# Fitting an antibody to the helical surface of Cas2

The surface this antibody Fv covers is mostly helical, with arginine and lysine side chains around exposed leucine. It belongs to the CRISPR-associated endoribonuclease Cas2 from a Saprospiraceae bacterium. All structures and binding outcomes here are computed, not measured.

Target sequence: MMNYFVSYDISSDRLRNRAAKTLLRLGCRRVQKSVFFAADYTPKELARLKDELHRLLYDHSEPTDSVLCIPVPRNHLPEVVWIGENEAYHQALQKEYSWLA

Starting antibody: VH: QVQLQQSGPGLVKPSQTLSLTCGISGDSEDIPYSFWNWLRQSPSRGLEWLGRTYMYEPDLNDYAVSMKSRITINPDTSRNQFSLQLNSVTPEDTAVYYCARSKPFGSSGDSHSIDVWGRGTLVTVSS VL: QSVLTQPPSASGTPGQRVTISCSGSSSNTGRIDVNWYQQVPGKPPKLLIYYDDSRPSGVSDRFSGSKSGTSASLAISGLQSEDEADYYCEAYDRDTDTLVFGGGTKLTVL

A model of the two together, with the target as the first chain:
């Protein structure tokens, strides 16, 4: 199993909202405006996430639209550095760390 | 297990706003990973889904097409609650109203099943 | 408007197998997962089958679901008097992020 930060750069507001809903349905949690966290994904779950996002972007995206999935092993999660004062997103990430601790 | 407690008035006059609140307790479940729904049931219309909030994502709320002009669902994350407001009610809005939790399931990732239901609140719209 | 059609009633005798159908238009059943709910009178609905054929923990294996084309079926084997209830199918519409319910089937155990 592996954790991922999923970051998207999508031009259309409508397509960004669909991306956010898709990631929520796949069990991800928003941690920044365009960044989601996928906890404890299997290779099958990651493949499914990639398929869903590919389908989302297939017909309606700009050439510069993209999604980046960044793997983070569980033992490296405490090393993630958060800078800023957005308590809602920060609290969501702290719940994940608290659960792991 | 998640448990749902509904509250709100059982009688509303026509043209007024129906307002119900659902409290969420038994929090072994992670509220941010669940979806929070309002539904209703009447003899004439059967079981109808009204809308859903994503709790921490109120801008992403989904509403039934027939209800969009009159409905608002408001999450309250500080109280672990979510409310229903239905404006301009008529006697056709008389129904048992349910709050409910849904979770995404299965290999498709888009399946939503409603696995926890509130007890229901009968709301009568009458003069 | 998407519509899920169920027979208004079904019946069987104890020990028999009964099936309840759920039919949709091509717009809501071809790529949509189907869930089934049981409702005993005076109580809220209860999830019985999700994702076409999966059972939640605590639901008897006498209940099974299937889907073929635009139709879904709920089967109840070894029918018991406690199975007398209303049964609803439900589908999720990916294009609108909405849920649609069938009209319900009243099952009578003779």
């Amino acid at each position: 199993m592996m954790n991922y930060f999923v970051s998207y750069d999508i031009s259309s507001d409508r397509l960004r909202n669909r991306a956010a809903k898709t990631l929520l349905r796949l069990g991800c949690r928003r941690v920044q405006k365009s960044v989601f966290f996928a906890a404890d994904y299997t290779p099958k779950e990651l493949a499914r996430l990639k398929d869903e996002l590919h389908r989302l972007l297939y017909d309606h995206s700009e050439p510069t639209d993209s999604v980046l999935c960044i793997p983070v092993p569980r033992n490296h999660l405490p090393e993630v550095v958060w800078i800023g004062e957005n308590e809602a997103y920060h609290q969501a990430l702290q719940k994940e760390y608290s659960w792991l601790a | 297990q998640v448990q749902l407690q509904q509250s709100g008035p059982g009688l509303v006059k026509p043209s007024q706003t129906l307002s119900l609140t659902c409290g969420i307790s038994g929090d072994s479940e992670d509220i941010p990973y669940s979806f929070w729904n309002w539904l209703r049931q009447s003899p004439s219309r059967g079981l109808e889904w009204l809308g859903r909030t994503y709790m921490y994502e109120p801008d992403l709320n989904d509403y039934a097409v027939s209800m969009k002009s009159r409905i608002t669902i408001n999450p309250d994350t500080s109280r672990n609650q979510f409310s229903l407001q239905l404006n301009s009610v008529t006697p056709e809005d008389t129904a048992v109203y349910y709050c409910a939790r849904s979770k995404p399931f299965g290999s498709s990732g888009d399946s939503h099943s409603i696995d926890v239901w509130g007890r229901g609140t009968l709301v009568t719209v009458s003069s | 408007q998407s519509v899920l059609t169920q027979p208004p009633s079904a019946s069987g005798t104890p020990g028999q197998r009964v099936t309840i159908s759920c039919s949709g238009s091509s717009s809501n059943t071809g790529r949509i997962d189907v869930n089934w709910y049981q409702q005993v009178p005076g109580k809220p609905p209860k999830l019985l089958i999700y994702y076409d054929d999966s059972r939640p923990s605590g639901v008897s294996d006498r209940f099974s679901g299937s889907k073929s084309g635009t139709s879904a079926s709920l089967a109840i084997s070894g029918l018991q008097s406690e199975d007398e209830a209303d049964y609803y199918c439900e589908a999720y519409d990916r294009d609108t992020d909405t849920l649609v319910f069938g009209g319900g089937t009243k099952l009578t155990v003779l």

Antibody residues are marked heavy or light, and unmarked residues belong to Cas2. Numbering is sequential along each chain. Each candidate is compared with the parent sequence, the best design so far, and its replacements are kept only if it does better.

## Candidate 1

Problem: What comes of heavy Pro32→Ile with light Asp97→Glu?

Solution: A predicted gain, making this the parent sequence. Light Glu97 keeps the aspartate's salt bridges to Lys21 and Arg25 and also pairs with Arg18, plausibly because it reaches farther. Heavy residue 32 only grazes Arg29 in either form. New bridges also join heavy Glu29 to Arg29 and light Asp33 to Arg48, so the credit cannot be assigned to one contact.

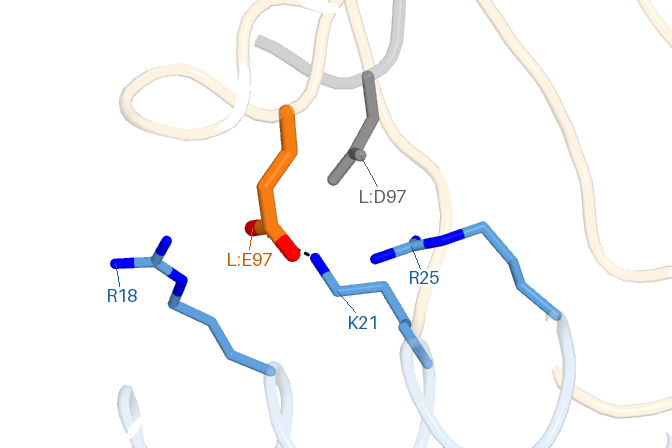
Light Asp97→Glu, with the old side chain gray, the new one orange, and target Arg18, Lys21 and Arg25 blue. In every panel, a dashed line is a polar contact in that particular model; the text counts only contacts that most of the models share.

## Candidate 2

Problem: How do heavy Tyr33→Phe, Phe35→Met and Tyr56→Gln fare?

Solution: They far outperform the parent in silico and are carried forward. Heavy Phe33 still rests against Arg29, without the tyrosine's hydrogen bond. Heavy Met35 keeps the former ring's contact with Arg25 but gives up Leu24, which heavy residue 56, previously disengaged, now brushes. Flexible methionine may fit better beside Arg25, but these contacts do not explain so large a gain.

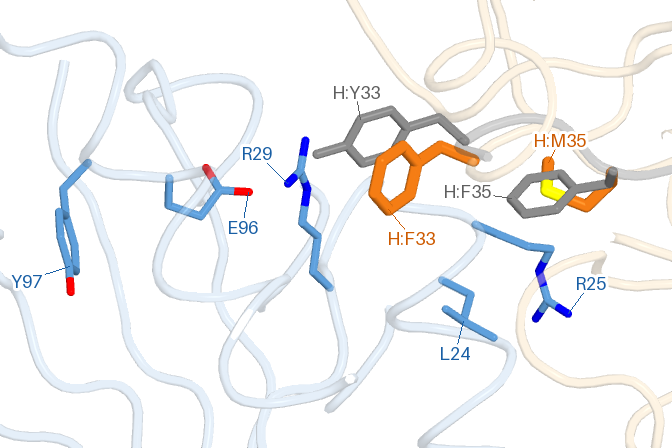
Heavy Tyr33→Phe and Phe35→Met with target Leu24, Arg25 and Arg29.

## Candidate 3

Problem: What happens with heavy Glu29→Ser, Glu57→Ser and Asp110→Phe?

Solution: The candidate is less likely to bind, by the model. Heavy residue 57 trades its Arg30 salt bridge for a hydrogen bond and leaves Leu24. Heavy Phe110 finds no lasting partner where aspartate paired with Arg48, while heavy residue 29 stays peripheral. New polar contacts elsewhere apparently cannot make up for the missing acids.

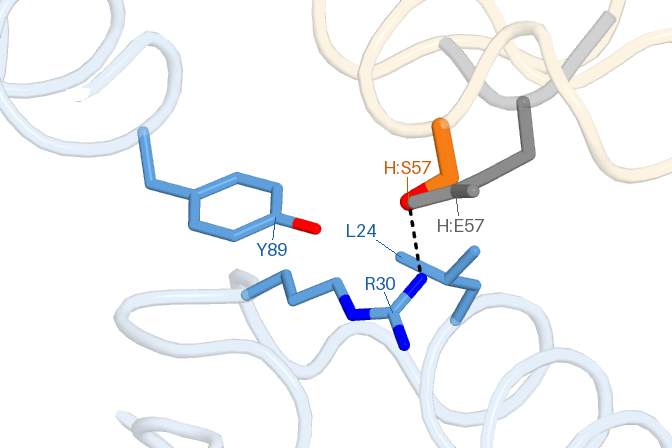
Heavy Glu57→Ser with target Leu24, Arg30 and Tyr89.

## Candidate 4

Problem: What is the effect of heavy Glu29→Asp and Glu57→Val?

Solution: The pair is predicted to be harmful. Heavy Val57 preserves the nonpolar contact with Leu24 but has no charge to offer Arg30. Heavy Asp29 forms salt bridges to Arg29 and Lys95, where glutamate merely skimmed Lys95. This suggests that the Arg30 pairing is worth more than those additions.

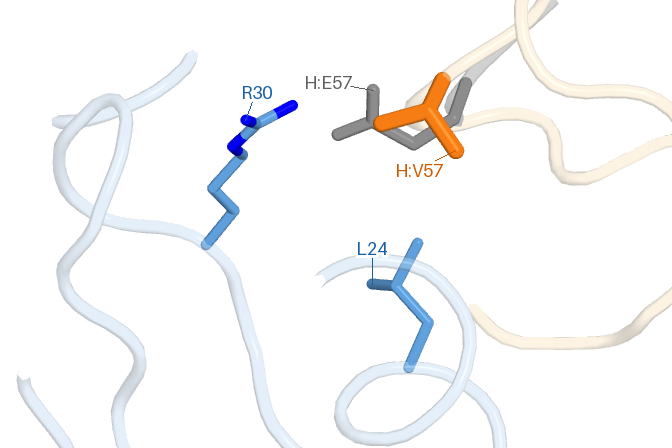
Heavy Glu57→Val with target Leu24 and Arg30.

## Candidate 5

Problem: Where do heavy Arg52→Asn and Leu60→Gln lead?

Solution: To a large predicted loss. Heavy Asn52 removes a positive charge near Arg25, and heavy Gln60 hydrogen-bonds to Asn17, which leucine lay against. Both look reasonable locally, but the antibody shifts and heavy Tyr54 loses its hold on Lys21 and Arg25. One or both original residues may help seat that loop.

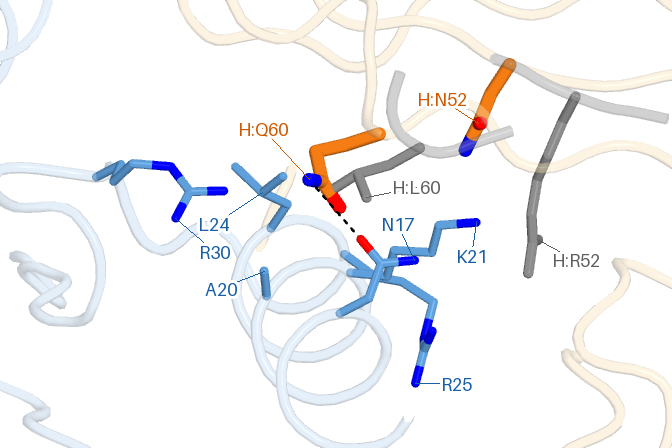
Heavy Leu60→Gln and Arg52→Asn with target Asn17, Lys21, Leu24 and Arg25.

## Candidate 6

Problem: What follows from heavy Leu60→Asp, heavy Gly106→Lys and light Arg94→Gln?

Solution: The trio underperforms badly in silico. Heavy Asp60 retains leucine's neighbours and pairs with Lys21, while heavy Lys106 turns a faint contact with Glu45 into a salt bridge. However, light residue 94 loses its Glu52 bridge and backbone hydrogen bond to Arg18, and Arg48 parts from heavy Asp110 and light Tyr51. The losses seem to outweigh the new charge pairs.

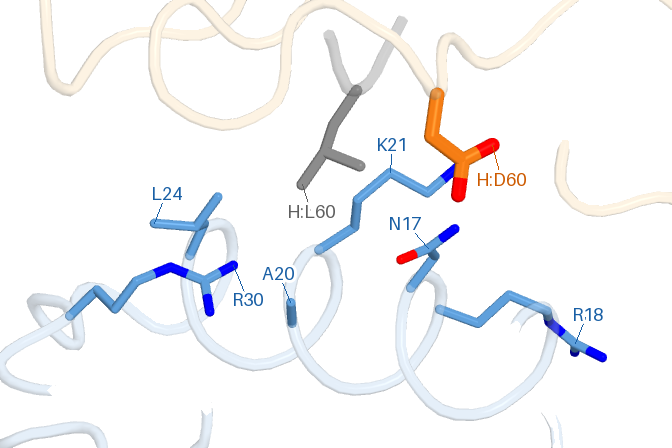
Heavy Leu60→Asp with target Asn17 and Lys21.

## Candidate 7

Problem: How does the design respond to light Arg94→Tyr and Glu97→Asp?

Solution: The model makes binding less likely. Light Tyr94 stays against Arg55 without arginine's like charge, but offers Glu52 a hydrogen bond in place of a salt bridge. The shorter light Asp97 no longer bridges to Arg18 or Lys21. Reach may matter here, though the two effects cannot be separated.

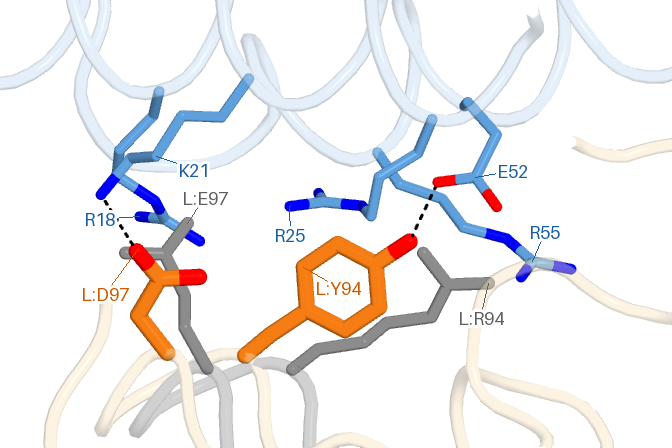
Light Arg94→Tyr and Glu97→Asp with target Arg18, Lys21, Glu52 and Arg55.

## Candidate 8

Problem: What do heavy Glu29→Gln, Gln56→Glu and Phe105→Leu bring?

Solution: They bring a steep predicted loss, which the contacts leave unexplained. Heavy Leu105 keeps phenylalanine's backbone hydrogen bond with Arg25 and its packing against Leu26, Glu45 and Arg48. Heavy Glu56 exchanges a glancing contact with Leu24 for an Arg29 salt bridge, and heavy residue 29 still grazes Lys95. Leucine may fill the space less fully than a ring.

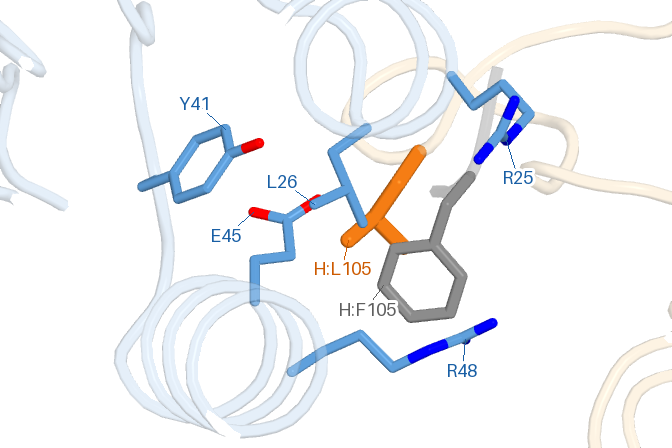
Heavy Phe105→Leu with target Arg25, Leu26, Glu45 and Arg48.

## Candidate 9

Problem: What if heavy Met35→Asp accompanies heavy Arg52→Asn?

Solution: This is predicted to be very harmful. No reliable bound arrangement emerges, so the new contacts are unknown. In the parent, heavy Met35 lies against Arg25 with heavy Arg52 nearby. An acid looks attractive there, but burying one is costly unless it pairs well, and aspartate lacks methionine's nonpolar length.

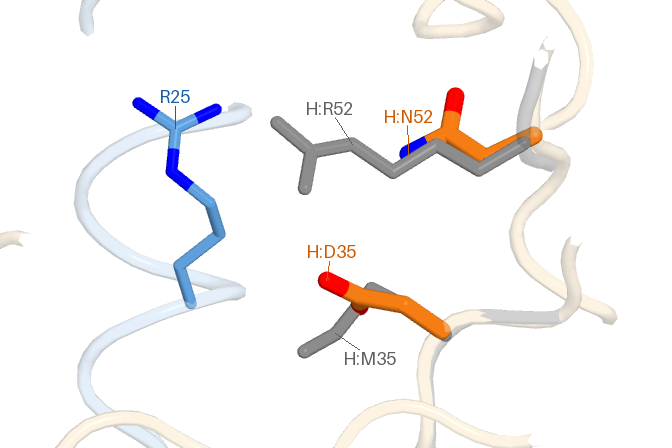
Heavy Met35→Asp and Arg52→Asn, laid onto the parent's pose, with target Arg25.

## Candidate 10

Problem: How do heavy Phe105→Leu, heavy Ser111→Phe and light Arg94→Lys compare with the parent?

Solution: They underperform in silico. Light Lys94 remains near the like charge of Arg55 but loses arginine's links to Glu52 and Arg18, suggesting that positive charge alone is insufficient. Heavy Leu105 drops its Glu45 contact, and heavy Phe111 meets Arg25 as serine did, while heavy His112 loses that contact.

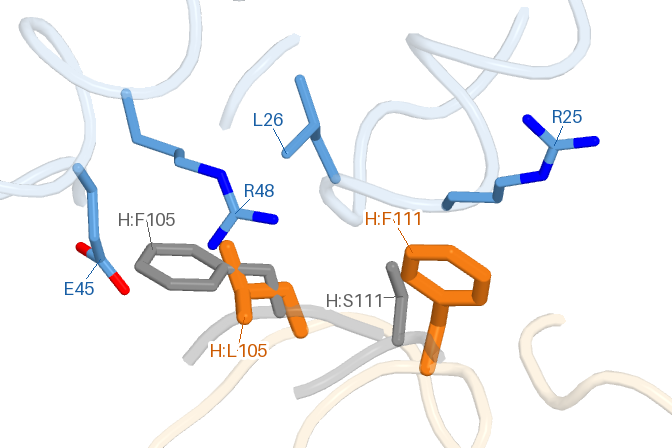
Heavy Phe105→Leu and Ser111→Phe with target Arg25, Leu26, Glu45 and Arg48.

## Candidate 11

Problem: What results from heavy Phe33→Gln, Tyr54→Gln and Phe105→His?

Solution: The predicted loss is large, and the antibody cannot be placed with confidence. In the parent, heavy Phe33 covers Arg29, heavy Tyr54 spans Lys21, Leu24 and Arg25, and heavy Phe105 sits among Leu26, Glu45 and Arg48. Smaller, more polar side chains probably cover these leucines and long charged residues less well.

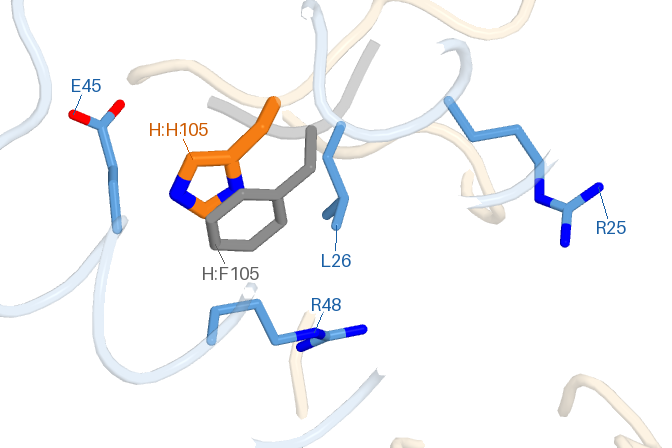
Heavy Phe105→His with target Arg25, Leu26, Glu45 and Arg48.

## Candidate 12

Problem: What about heavy Glu57→Arg, heavy Leu60→Gln and light Asp95→Ile?

Solution: By the model, this candidate is far less likely to bind, and its placement is uncertain. Reversing the charge at heavy position 57 would presumably repel its former partner, Arg30. Heavy Leu60, which lay against Asn17 and Lys21, is also gone. Light Asp95 had only marginal contact with Arg14 and Arg18.

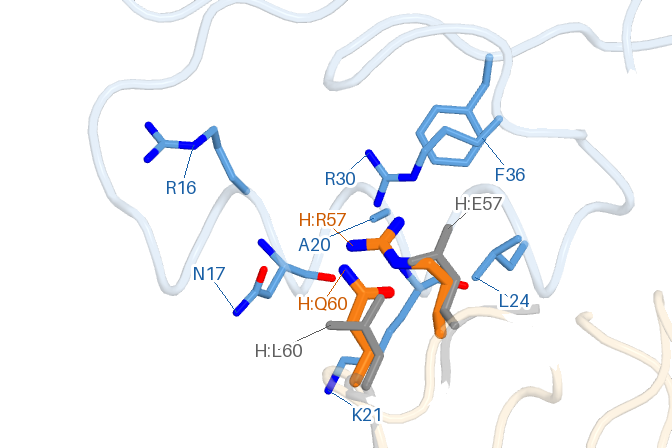
Heavy Leu60→Gln and Glu57→Arg, overlaid on the parent's pose, with target Asn17, Lys21, Leu24 and Arg30.

## Candidate 13

Problem: How do heavy Leu60→Gly, heavy Ser111→Ala and light Tyr92→Phe turn out?

Solution: Together they are predicted to be severely harmful. Heavy Gly60 makes a backbone hydrogen bond to Lys21 but has no side chain to cover it or Asn17. Heavy Ala111 and light Phe92 meet Arg25 much as before. The missing leucine is therefore the likeliest cause, although it is not tested alone.

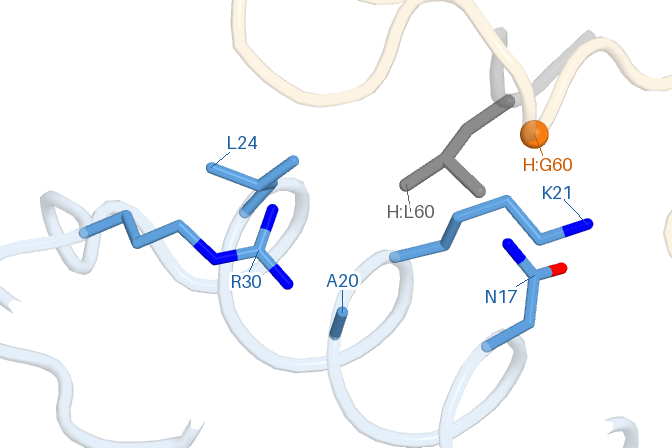
Heavy Leu60→Gly with target Asn17, Ala20 and Lys21.

## Candidate 14

Problem: What do heavy Met35→Leu, light Asp33→Asn and light Glu97→Ser do?

Solution: They cause a large predicted loss, with no dependable model of the complex. Serine cannot reproduce the salt bridges from light Glu97 to Arg18 and Lys21, and light Asn33 removes an acid near Arg48. Branched heavy Leu35 might also fit against Arg25 less comfortably than methionine.

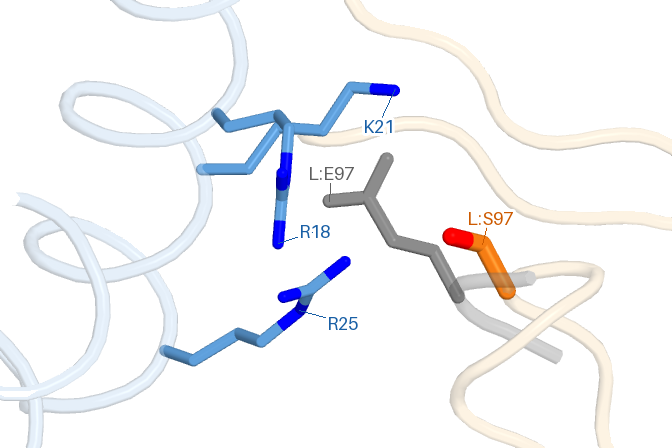
Light Glu97→Ser with target Arg18, Lys21 and Arg25.

## Candidate 15

Problem: What is the outcome of heavy Gln56→Val, Glu57→Lys and Gly106→Arg?

Solution: The candidate underperforms by a wide margin in silico. Heavy Lys57 forfeits the Arg30 bridge, and heavy residue 56 moves from brushing Leu24 to resting on Tyr89. Heavy Arg106 reaches well beyond glycine, pairing with Glu45 and hydrogen-bonding to the backbone of Ala39 and Asp40. Yet heavy Phe105 loses Glu45 and Arg48, perhaps crowded out by its neighbour.

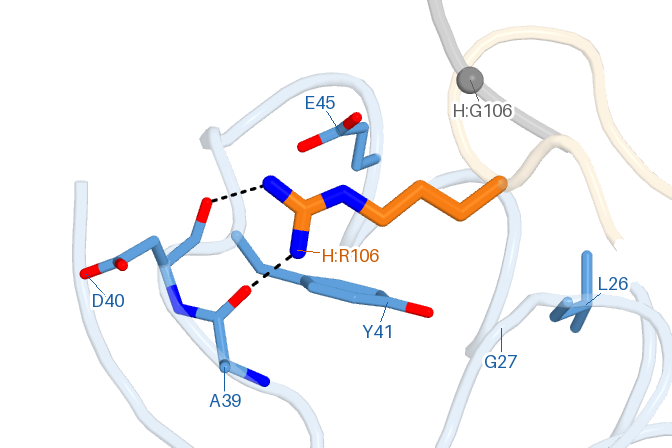
Heavy Gly106→Arg with target Ala39, Asp40, Tyr41 and Glu45.

## What Cas2 wants from a binder

Candidate 2 is the best design overall and far outperforms the start in silico. It carries heavy Pro32→Ile, Tyr33→Phe, Phe35→Met and Tyr56→Gln, plus light Asp97→Glu.

Final antibody: VH: QVQLQQSGPGLVKPSQTLSLTCGISGDSEDIIFSMWNWLRQSPSRGLEWLGRTYMQEPDLNDYAVSMKSRITINPDTSRNQFSLQLNSVTPEDTAVYYCARSKPFGSSGDSHSIDVWGRGTLVTVSS VL: QSVLTQPPSASGTPGQRVTISCSGSSSNTGRIDVNWYQQVPGKPPKLLIYYDDSRPSGVSDRFSGSKSGTSASLAISGLQSEDEADYYCEAYDRDTETLVFGGGTKLTVL

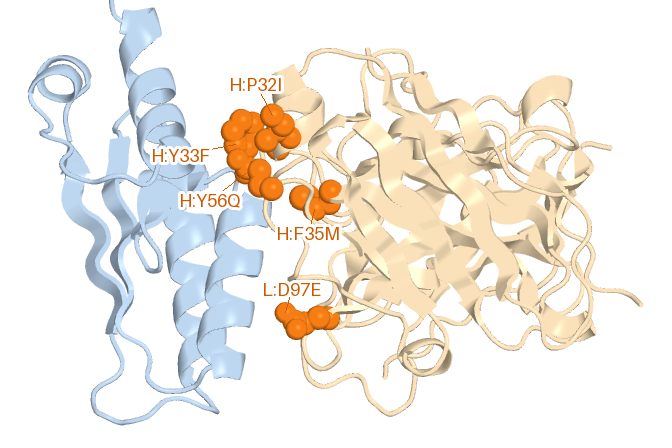
The final complex, with Cas2 pale blue, the antibody pale orange and side chains that differ from the start as orange spheres.

Because replacements always come in groups, preferences at single positions are inferences. The predictions favor well-placed acids on this basic surface: heavy Glu57 for Arg30, heavy Asp62 for Lys21, heavy Asp110 for Arg48, and light Glu97 for Arg18 and Lys21. Opposite the acidic Glu52, they favor arginine at light position 94, despite nearby like charges.

They also favor aromatic and nonpolar cover. Heavy Tyr54 and Met35 lie against Arg25, heavy Phe33 against Arg29, heavy Leu60 against Asn17 and Lys21, and heavy Phe105 against Leu26, Glu45 and Arg48.

The predictions argue against neutralizing or reversing heavy Glu57, shortening light Glu97, putting glycine or a polar residue at heavy position 60, and shrinking heavy Phe105. Candidates that remove heavy Arg52 or put a long basic side chain in place of heavy Gly106 also fare poorly. On this surface, the model favors preserving existing packing and charge pairs over adding salt bridges at their expense.